# Designing a minibinder against a pRiA4b Orf3-like protein

A phenylalanine near the target's C-terminus is the landmark of this site: both the first strand and the third helix of the starting binder rest against it. The target is a plasmid pRiA4b Orf3-like domain-containing protein from Gammaproteobacteria, and the design is a 90-residue minibinder.

Target: MVSSLRQVYQLKVQLKGIRLPIWRRILIADVAPLDVFHHAVQISMGWTNSHLHQFIDGKRRYGLVDPEYGMDWDDDLLDESNFKVKDLFSEVGDSVLYEYDFGDGWLHQIKLEKITPFEANQLLPVCIKGKRACPPEDVGGVPGYLDFLEKWQDESDPEHDDILEWAGEYFLGPEEFDQEEANEILREFFGSV

Starting design: MRTVQASPETAKFMKKLVEYFNRKKGAEAATLHYEVLPNGNVRLSMEVDPRVSRRELEELIDEFLEENRPYMSPKMRKRLKYFANALLAR

Backbone model:
Amino acid sequence: MVSSLRQVYQLKVQLKGIRLPIWRRILIADVAPLDVFHHAVQISMGWTNSHLHQFIDGKRRYGLVDPEYGMDWDDDLLDESNFKVKDLFSEVGDSVLYEYDFGDGWLHQIKLEKITPFEANQLLPVCIKGKRACPPEDVGGVPGYLDFLEKWQDESDPEHDDILEWAGEYFLGPEEFDQEEANEILREFFGSV
Amino acid sequence: MRTVQASPETAKFMKKLVEYFNRKKGAEAATLHYEVLPNGNVRLSMEVDPRVSRRELEELIDEFLEENRPYMSPKMRKRLKYFANALLAR
């Protein structure tokens, strides 16, 4: 019986609605809880965990439920800490949605690309590839990001200097992704030093 | 109660952030619990006074980060925001 052996899922996380794809490729244990997966997605993308999130698999939704603090925004929301990545994905090609920030509406499609055996001393989760910058927090969803980019890229735009000041030092351009930094944060957050 | 693991440097700034919370609220708005681990990292958790809103603390995070811009790289400020938000979200 090999059902006790952990497997490694290769998952592609891609923002929806942006023509030039913004995506990350993550390795994670199939037995990882969904709250661990949430943090892996957040950190790999470059989000700051400043808003609510949910995983959506058909009609089922999984997210943060905290009865101690009266977090009761939906009776149909499943507590993600009671479920694992393998509860969302069973075979290559399976996909779910991940929504972050219900106001800005950042939808990500997450697709299972590959399943491999777990190897000893493998540090998980890890981001193994990605493309393009995460949009800035609170930029106003996809339409806001597109407007932000027009002003950010055009030094003659009358709002250009305001946009640079607002974005600060965190946004270095739409093509920039620092994979090494993402993995440094993943190793720290999950204790893989 | 949820915990996160952090490097000593991240934990040091988390302590300063919680001290900032309590200074601004004039009371013990939050208590940071921490334990040094054998690998040298720190396990963190935070208790928040239920009378202090999460939104108020999130605003104070942004204020703290701005006031401390000269003392933290942009990477460290983003990392600290992530860890603080993770502890507040529970």
């Amino acid at each position: 019986m090999v059902s006790s052996l952990r497997q490694v899922y290769q998952l592609k996380v891609q923002l929806k609605g942006i023509r030039l794809p913004i995506w990350r490729r993550i390795l994670i244990a199939d037995v990882a809880p969904l709250d661990v997966f949430h943090h892996a997605v957040q950190i790999s993308m470059g989000w700051t965990n400043s808003h609510l999130h949910q995983f959506i698999d058909g009609k089922r939704r999984y997210g943060l439920v905290d009865p101690e603090y009266g977090m009761d925004w939906d009776d149909d929301l499943l507590d993600e800490s009671n479920f694992k990545v393998k509860d969302l994905f069973s075979e290559v090609g399976d996909s779910v949605l991940y929504e972050y920030d219900f106001g800005d509406g950042w939808l990500h499609q997450i697709k299972l690309e590959k399943i491999t055996p777990f190897e000893a001393n493998q540090l998980l989760p890890v981001c193994i590839k990605g493309k393009r910058a995460c949009p800035p927090e609170d930029v106003g969803g996809v339409p806001g990001y597109l407007d932000f980019l027009e002003k950010w890229q055009d030094e003659s735009d009358p709002e250009h200097d305001d946009i640079l000041e607002w974005a600060g030092e965190y946004f270095l351009g739409p093509e920039e992704f620092d994979q090494e930094e993402a993995n440094e944060i993943l190793r720290e957050f999950f204790g893989s030093v | 109660m949820r915990t996160v693991q952090a490097s000593p440097e991240t934990a040091k700034f988390m302590k300063k952030l919680v001290e900032y919370f309590n200074r601004k609220k004039g009371a013990e708005a939050a208590t940071l619990h921490y334990e040094v681990l054998p690998n040298g990292n720190v396990r963190l958790s935070m208790e928040v006074d239920p009378r202090v809103s999460r939104r108020e603390l999130e605003e104070l995070i942004d204020e703290f980060l701005e006031e401390n811009r000269p003392y933290m790289s942009p990477k460290m400020r983003k990392r600290l925001k992530y860890f603080a938000n993770a502890l507040l979200a529970r």

All structures and binding changes here are a model's predictions, not experimental observations.

That phenylalanine is target F189, contacted by binder V4, Y82, F83 and A86. Its neighbor E188 takes hydrogen bonds from binder S7 and T10 and forms a salt bridge with binder R79. Each step modifies the current lead, meaning the best design so far, and is compared with it.

## Helix 3 and its tail

Step 1 combines N41L in strand 3 with A89E in the binder's tail, and computed binding stays about level. Position 41 only grazes the target with either side chain. Binder A89 just reaches target L64, whereas the longer glutamate lies against it and hydrogen bonds to target H39 and N49. Binder R2 also gains a salt bridge to target D35. The added contacts bring no clear advantage, so the starting design remains the current lead.

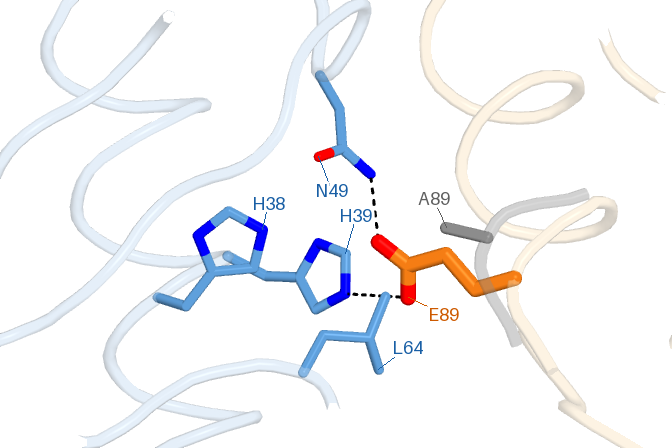
A89E, with the old side chain in gray, the new one in orange, and target H38, H39, N49 and L64 in blue. These views use one predicted model apiece and draw its polar contacts as dashes; the description keeps to bonds found in a majority of the models.

Step 2 puts Y82Q and N85S into helix 3, and the variant is far less likely to bind, by the model. In the current lead, Y82 hydrogen bonds to target H39 and nestles among H39, Q42, I43, T48, N49 and F189. Binder N85 hydrogen bonds to target S50 and the T48 backbone. The variant cannot be placed reliably, so its contacts are unknown. Losing the broad aromatic surface is a plausible cause, but the shorter side chain at 85 may contribute. Both substitutions are discarded.

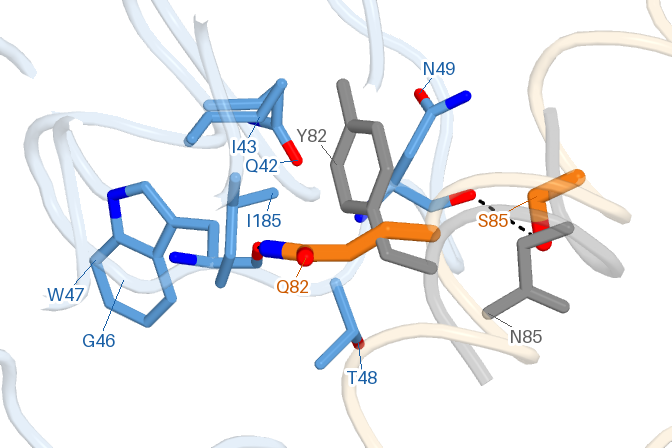
Y82Q and N85S beside target Q42, I43, W47, T48 and N49.

Step 3 tries Y82F with R90Y at the binder's C-terminus, and the prediction is essentially a tie. Phenylalanine gives up the hydrogen bond to target H39 but keeps all of tyrosine's packing partners. Binder Y90 settles onto target L64, which R90 only brushed. This suggests that the ring at 82 matters more than its hydroxyl, although the substitutions could offset each other. Neither is kept here.

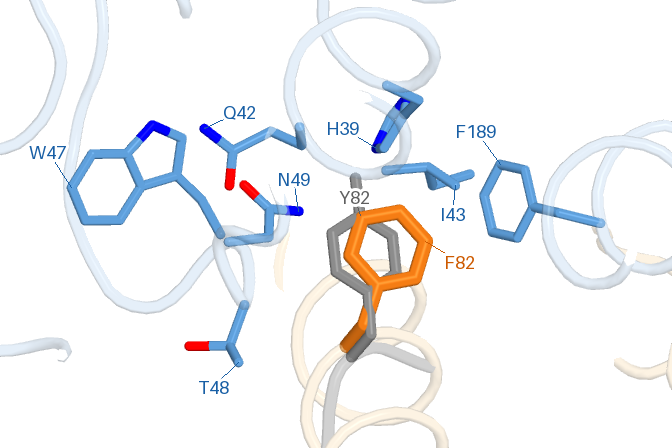
Y82F among target H39, Q42, I43, T48, N49 and F189.

## Strand 1 and helix 3

Step 4 makes the single substitution Q5H in strand 1, and the design is predicted to bind more tightly. Binder Q5 rested against target G191. Histidine keeps that contact and adds target F190, while its backbone hydrogen bonds to the backbone of F189. The salt bridge from binder R2 to target D35 appears too. Since a backbone bond does not require histidine as such, the ring probably helps by seating the strand against this end of the target. The Q5H design becomes the current lead.

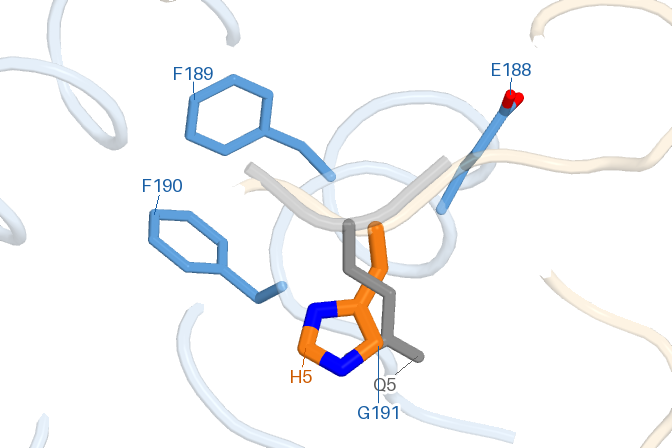
Q5H next to target E188, F189, F190 and G191.

Step 5 pairs A6V in strand 1 with K75R in helix 3, and computed binding drops sharply. The local contacts do not explain why: valine, like alanine, hardly reaches target E188, and arginine keeps lysine's salt bridges to target D178 and E181. Nearby, however, the backbone bond between binder H5 and target F189 disappears. A branched valine might disturb the strand, but its effect cannot be separated from that of K75R. The pair is dropped.

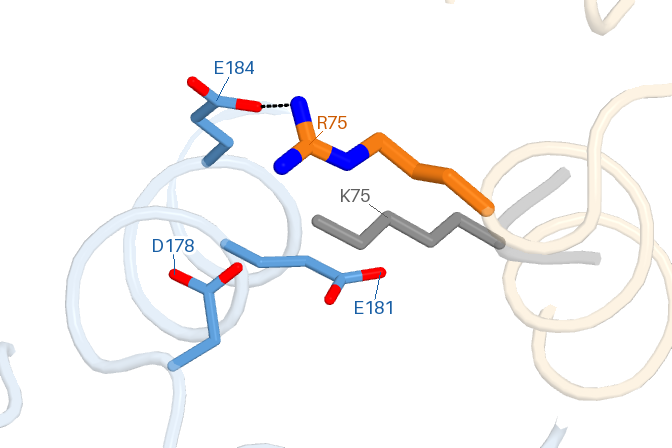
K75R with target D178, E181 and E184.

Step 6 introduces S7N, in the loop after strand 1, along with Y82K, and comes out far behind in the prediction. Binder S7 had hydrogen bonded to target E188 through its backbone and side chain, while Y82 had spanned the patch between target H39 and F189. No trustworthy bound arrangement emerges for the variant. A flexible, charged lysine is probably a poor replacement for a ring, in keeping with step 2, though S7N could also be costly. The current lead stands.

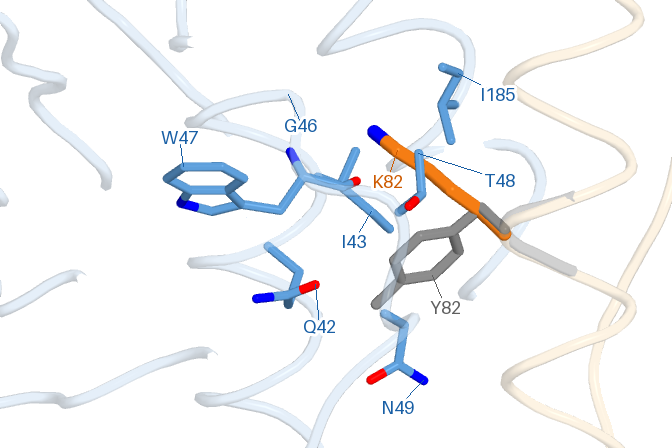
Y82K, laid onto the earlier design's pose, with target Q42, I43, W47, T48 and N49.

Step 7 combines Y82F with A86S, one turn further along helix 3, and the pair is computed to be favorable. Binder F82 again preserves the ring's packing without the bond to target H39. Serine keeps alanine's contact with target F189 and adds a hydrogen bond to target N49. Elsewhere, binder R54 loses a salt bridge to target E68. The tie in step 3 makes it tempting to credit the small polar serine, but A86S is not tested alone. Both substitutions join Q5H in the current lead.

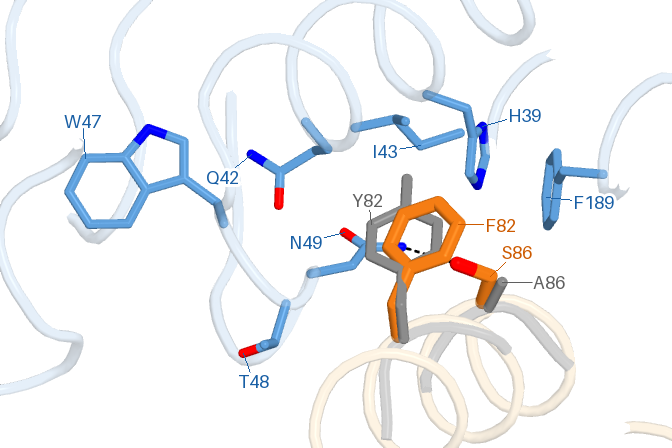
Y82F and A86S with target H39, Q42, I43, T48, N49 and F189.

## Around target E188 and F189

Step 8 changes only F83Y in helix 3, with no appreciable effect on predicted binding. Binder F83 lay against target E188 and F189. Tyrosine stays on F189 and hydrogen bonds to its backbone, but binder S7 and T10 lose their bonds to E188. It looks like a trade of polar contacts, and F83 is retained.

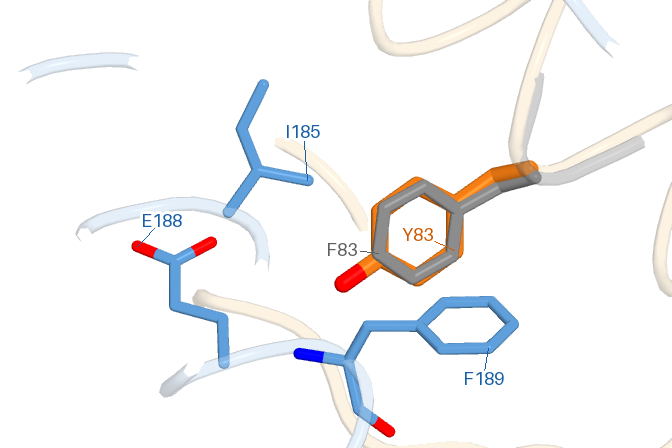
F83Y near target I185, E188 and F189.

Step 9 tests F83Y together with R2P near the binder's N-terminus, and the variant is about as likely to bind, by the model, as the current lead. Proline removes arginine's salt bridge to target D35 and its contact with H39. Binder Y83 again bonds to the target F189 backbone, and binder R54 gains salt bridges to target D66 and E68. Gains and losses may cancel, or each may be worth little. Neither substitution carries forward.

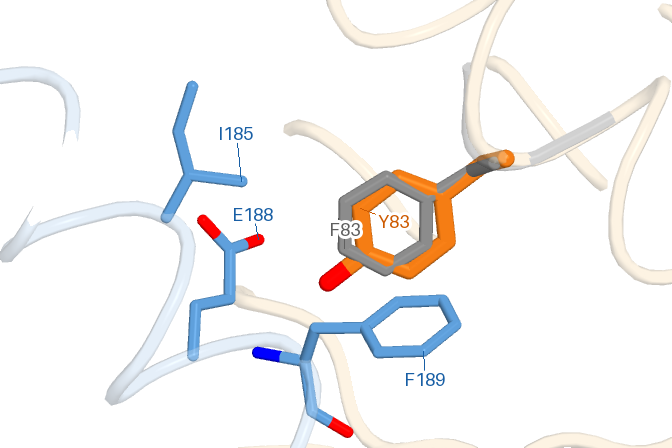
F83Y in the variant that also carries R2P, with target I185, E188 and F189.

## Helix 2 and the flank of helix 3

Step 10 joins R2A to E58W in helix 2, and computed binding holds steady. Alanine loses the contacts with target D35 and H39, while tryptophan, like the glutamate it replaces, touches and hydrogen bonds to target Y69. New contacts link binder R54 to target D66, binder N85 to the target N49 backbone, and binder A89 to target Y69. The R2 salt bridge again seems replaceable, and the current lead is unchanged.

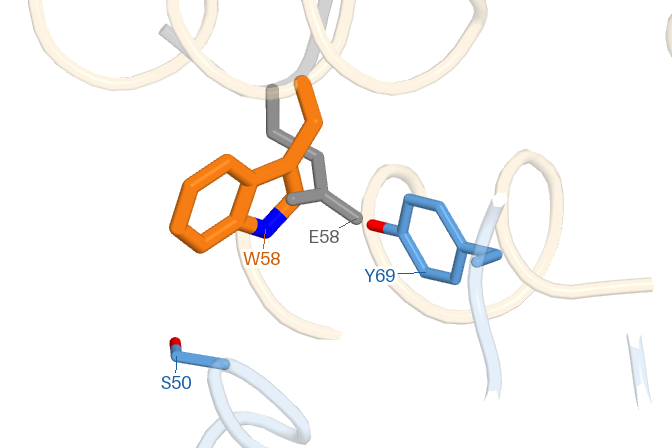
E58W alongside target S50 and Y69.

Step 11 makes E58L and A89E, which come out even in the prediction and are not adopted. Leucine lets go of target Y69. Binder E89 bonds to target H39 and N49 and leans on L64, as in step 1. The tail may be making up for what helix 2 loses, or neither position may count for much.

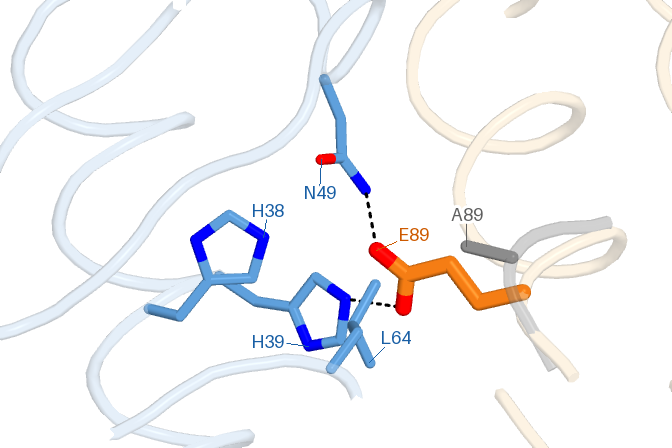
A89E in the variant that also carries E58L, with target H38, H39, N49 and L64.

Step 12 places K81D and N85H in helix 3, leaving predicted affinity much the same. Position 81 stays against target T48 despite the charge reversal, which suggests that a positive charge is not essential there. Binder H85 replaces asparagine's hydrogen bonds to target T48 and S50 with packing against N49 and S50, and binder R54 picks up target Y69. The pair is tolerated but not kept. It also makes Y82Q the likelier culprit in step 2, although histidine offers packing that serine may not.

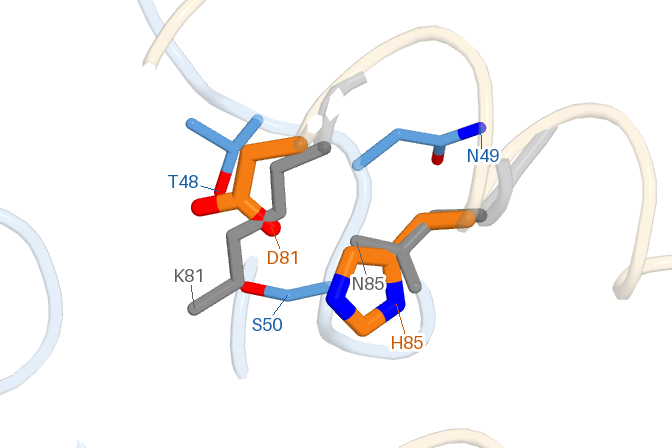
K81D and N85H facing target T48, N49 and S50.

## Loops and the edges of the interface

Step 13 makes the loop substitution N39S, which is computed to be neutral. Binder N39 only skimmed target V193, and the shorter serine has no lasting contact. There was apparently little to lose, and the current lead keeps N39.

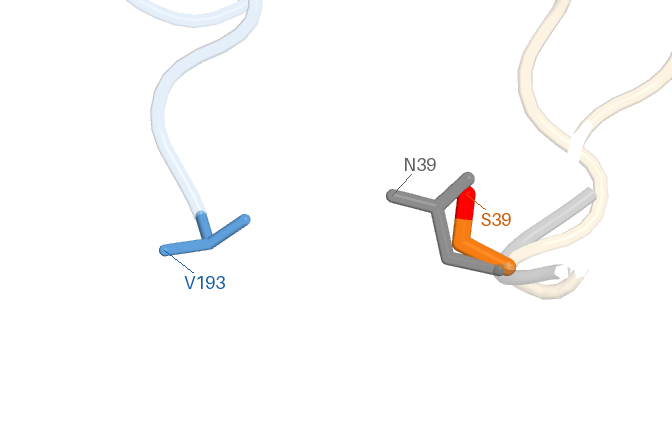
N39S and target V193.

Step 14 couples M14I in helix 1 with R51G in a loop, and computed binding hardly moves. Neither position holds on to the target before or after. Binder R54 gains a salt bridge to target E68 without evident benefit, and the variant is set aside.

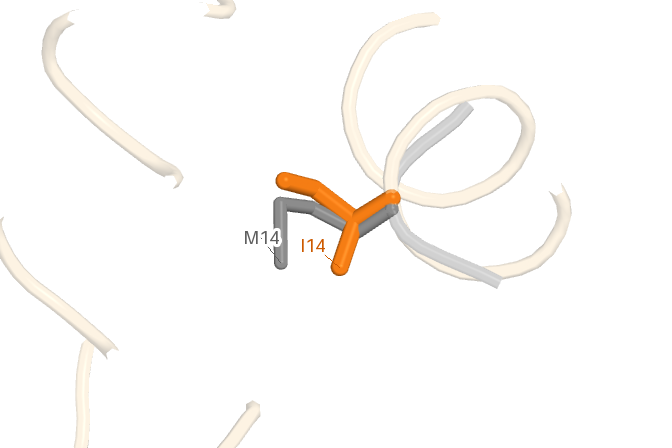
M14I, with no target residue close enough to draw.

Step 15 tests A89E by itself, and the design is predicted to bind about as tightly as the current lead. Alanine made only glancing contact with target L64 and D66. Glutamate sits against L64 and hydrogen bonds to target H38, H39 and N49. With no second substitution to mask a gain, a reasonable inference is that these bonds only repay the cost of stripping water from the carboxylate, which also fits steps 1 and 11. A89 stays.

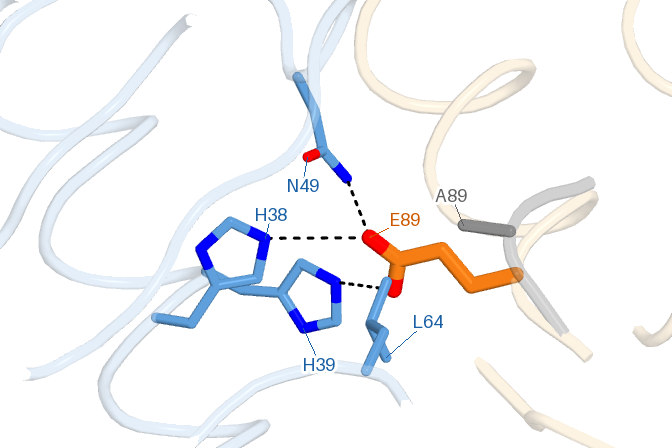
A89E as a single substitution, with target H38, H39, N49 and L64.

## The interface as a whole

The best design overall comes from step 7. It carries Q5H, Y82F and A86S, has a confidently modelled interface, and is predicted to bind more tightly than the start.

Final design: MRTVHASPETAKFMKKLVEYFNRKKGAEAATLHYEVLPNGNVRLSMEVDPRVSRRELEELIDEFLEENRPYMSPKMRKRLKFFANSLLAR

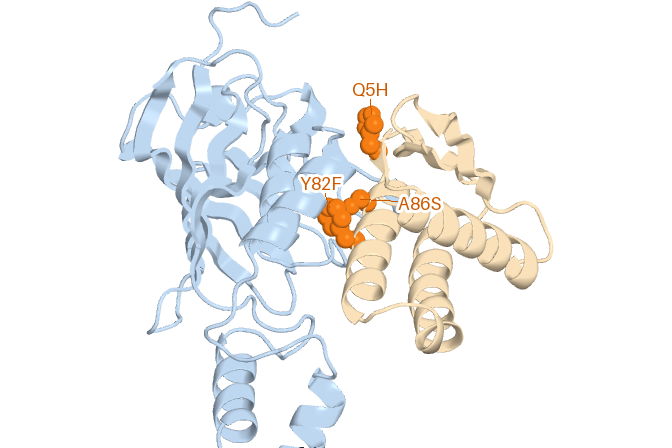
The final complex, with the target in pale blue, the binder in pale orange, and side chains that differ from the start as orange spheres.

The predictions favor an aromatic ring at binder position 82, lying among target H39, Q42, I43, T48, N49 and F189. Its hydroxyl appears optional, and phenylalanine does best in company with a small hydrogen-bonding serine at 86, directed at target N49. They also favor histidine at binder position 5, with the strand's backbone bonded to target F189, while binder V4 and F83 give that residue hydrophobic cover.

Around this center, the favored design meets target E188 with the hydroxyls of S7 and T10, and the acidic stretch from target D178 to E188 with basic K75 and R79, though none of these is tested alone. Extra polar contacts from binder positions 83 and 89 bring no clear predicted gain, and positions 2, 39, 58 and 81 appear tolerant. The combinations to avoid, by the model, are A6V with K75R and those that swap the ring at 82 for a flexible polar or charged side chain.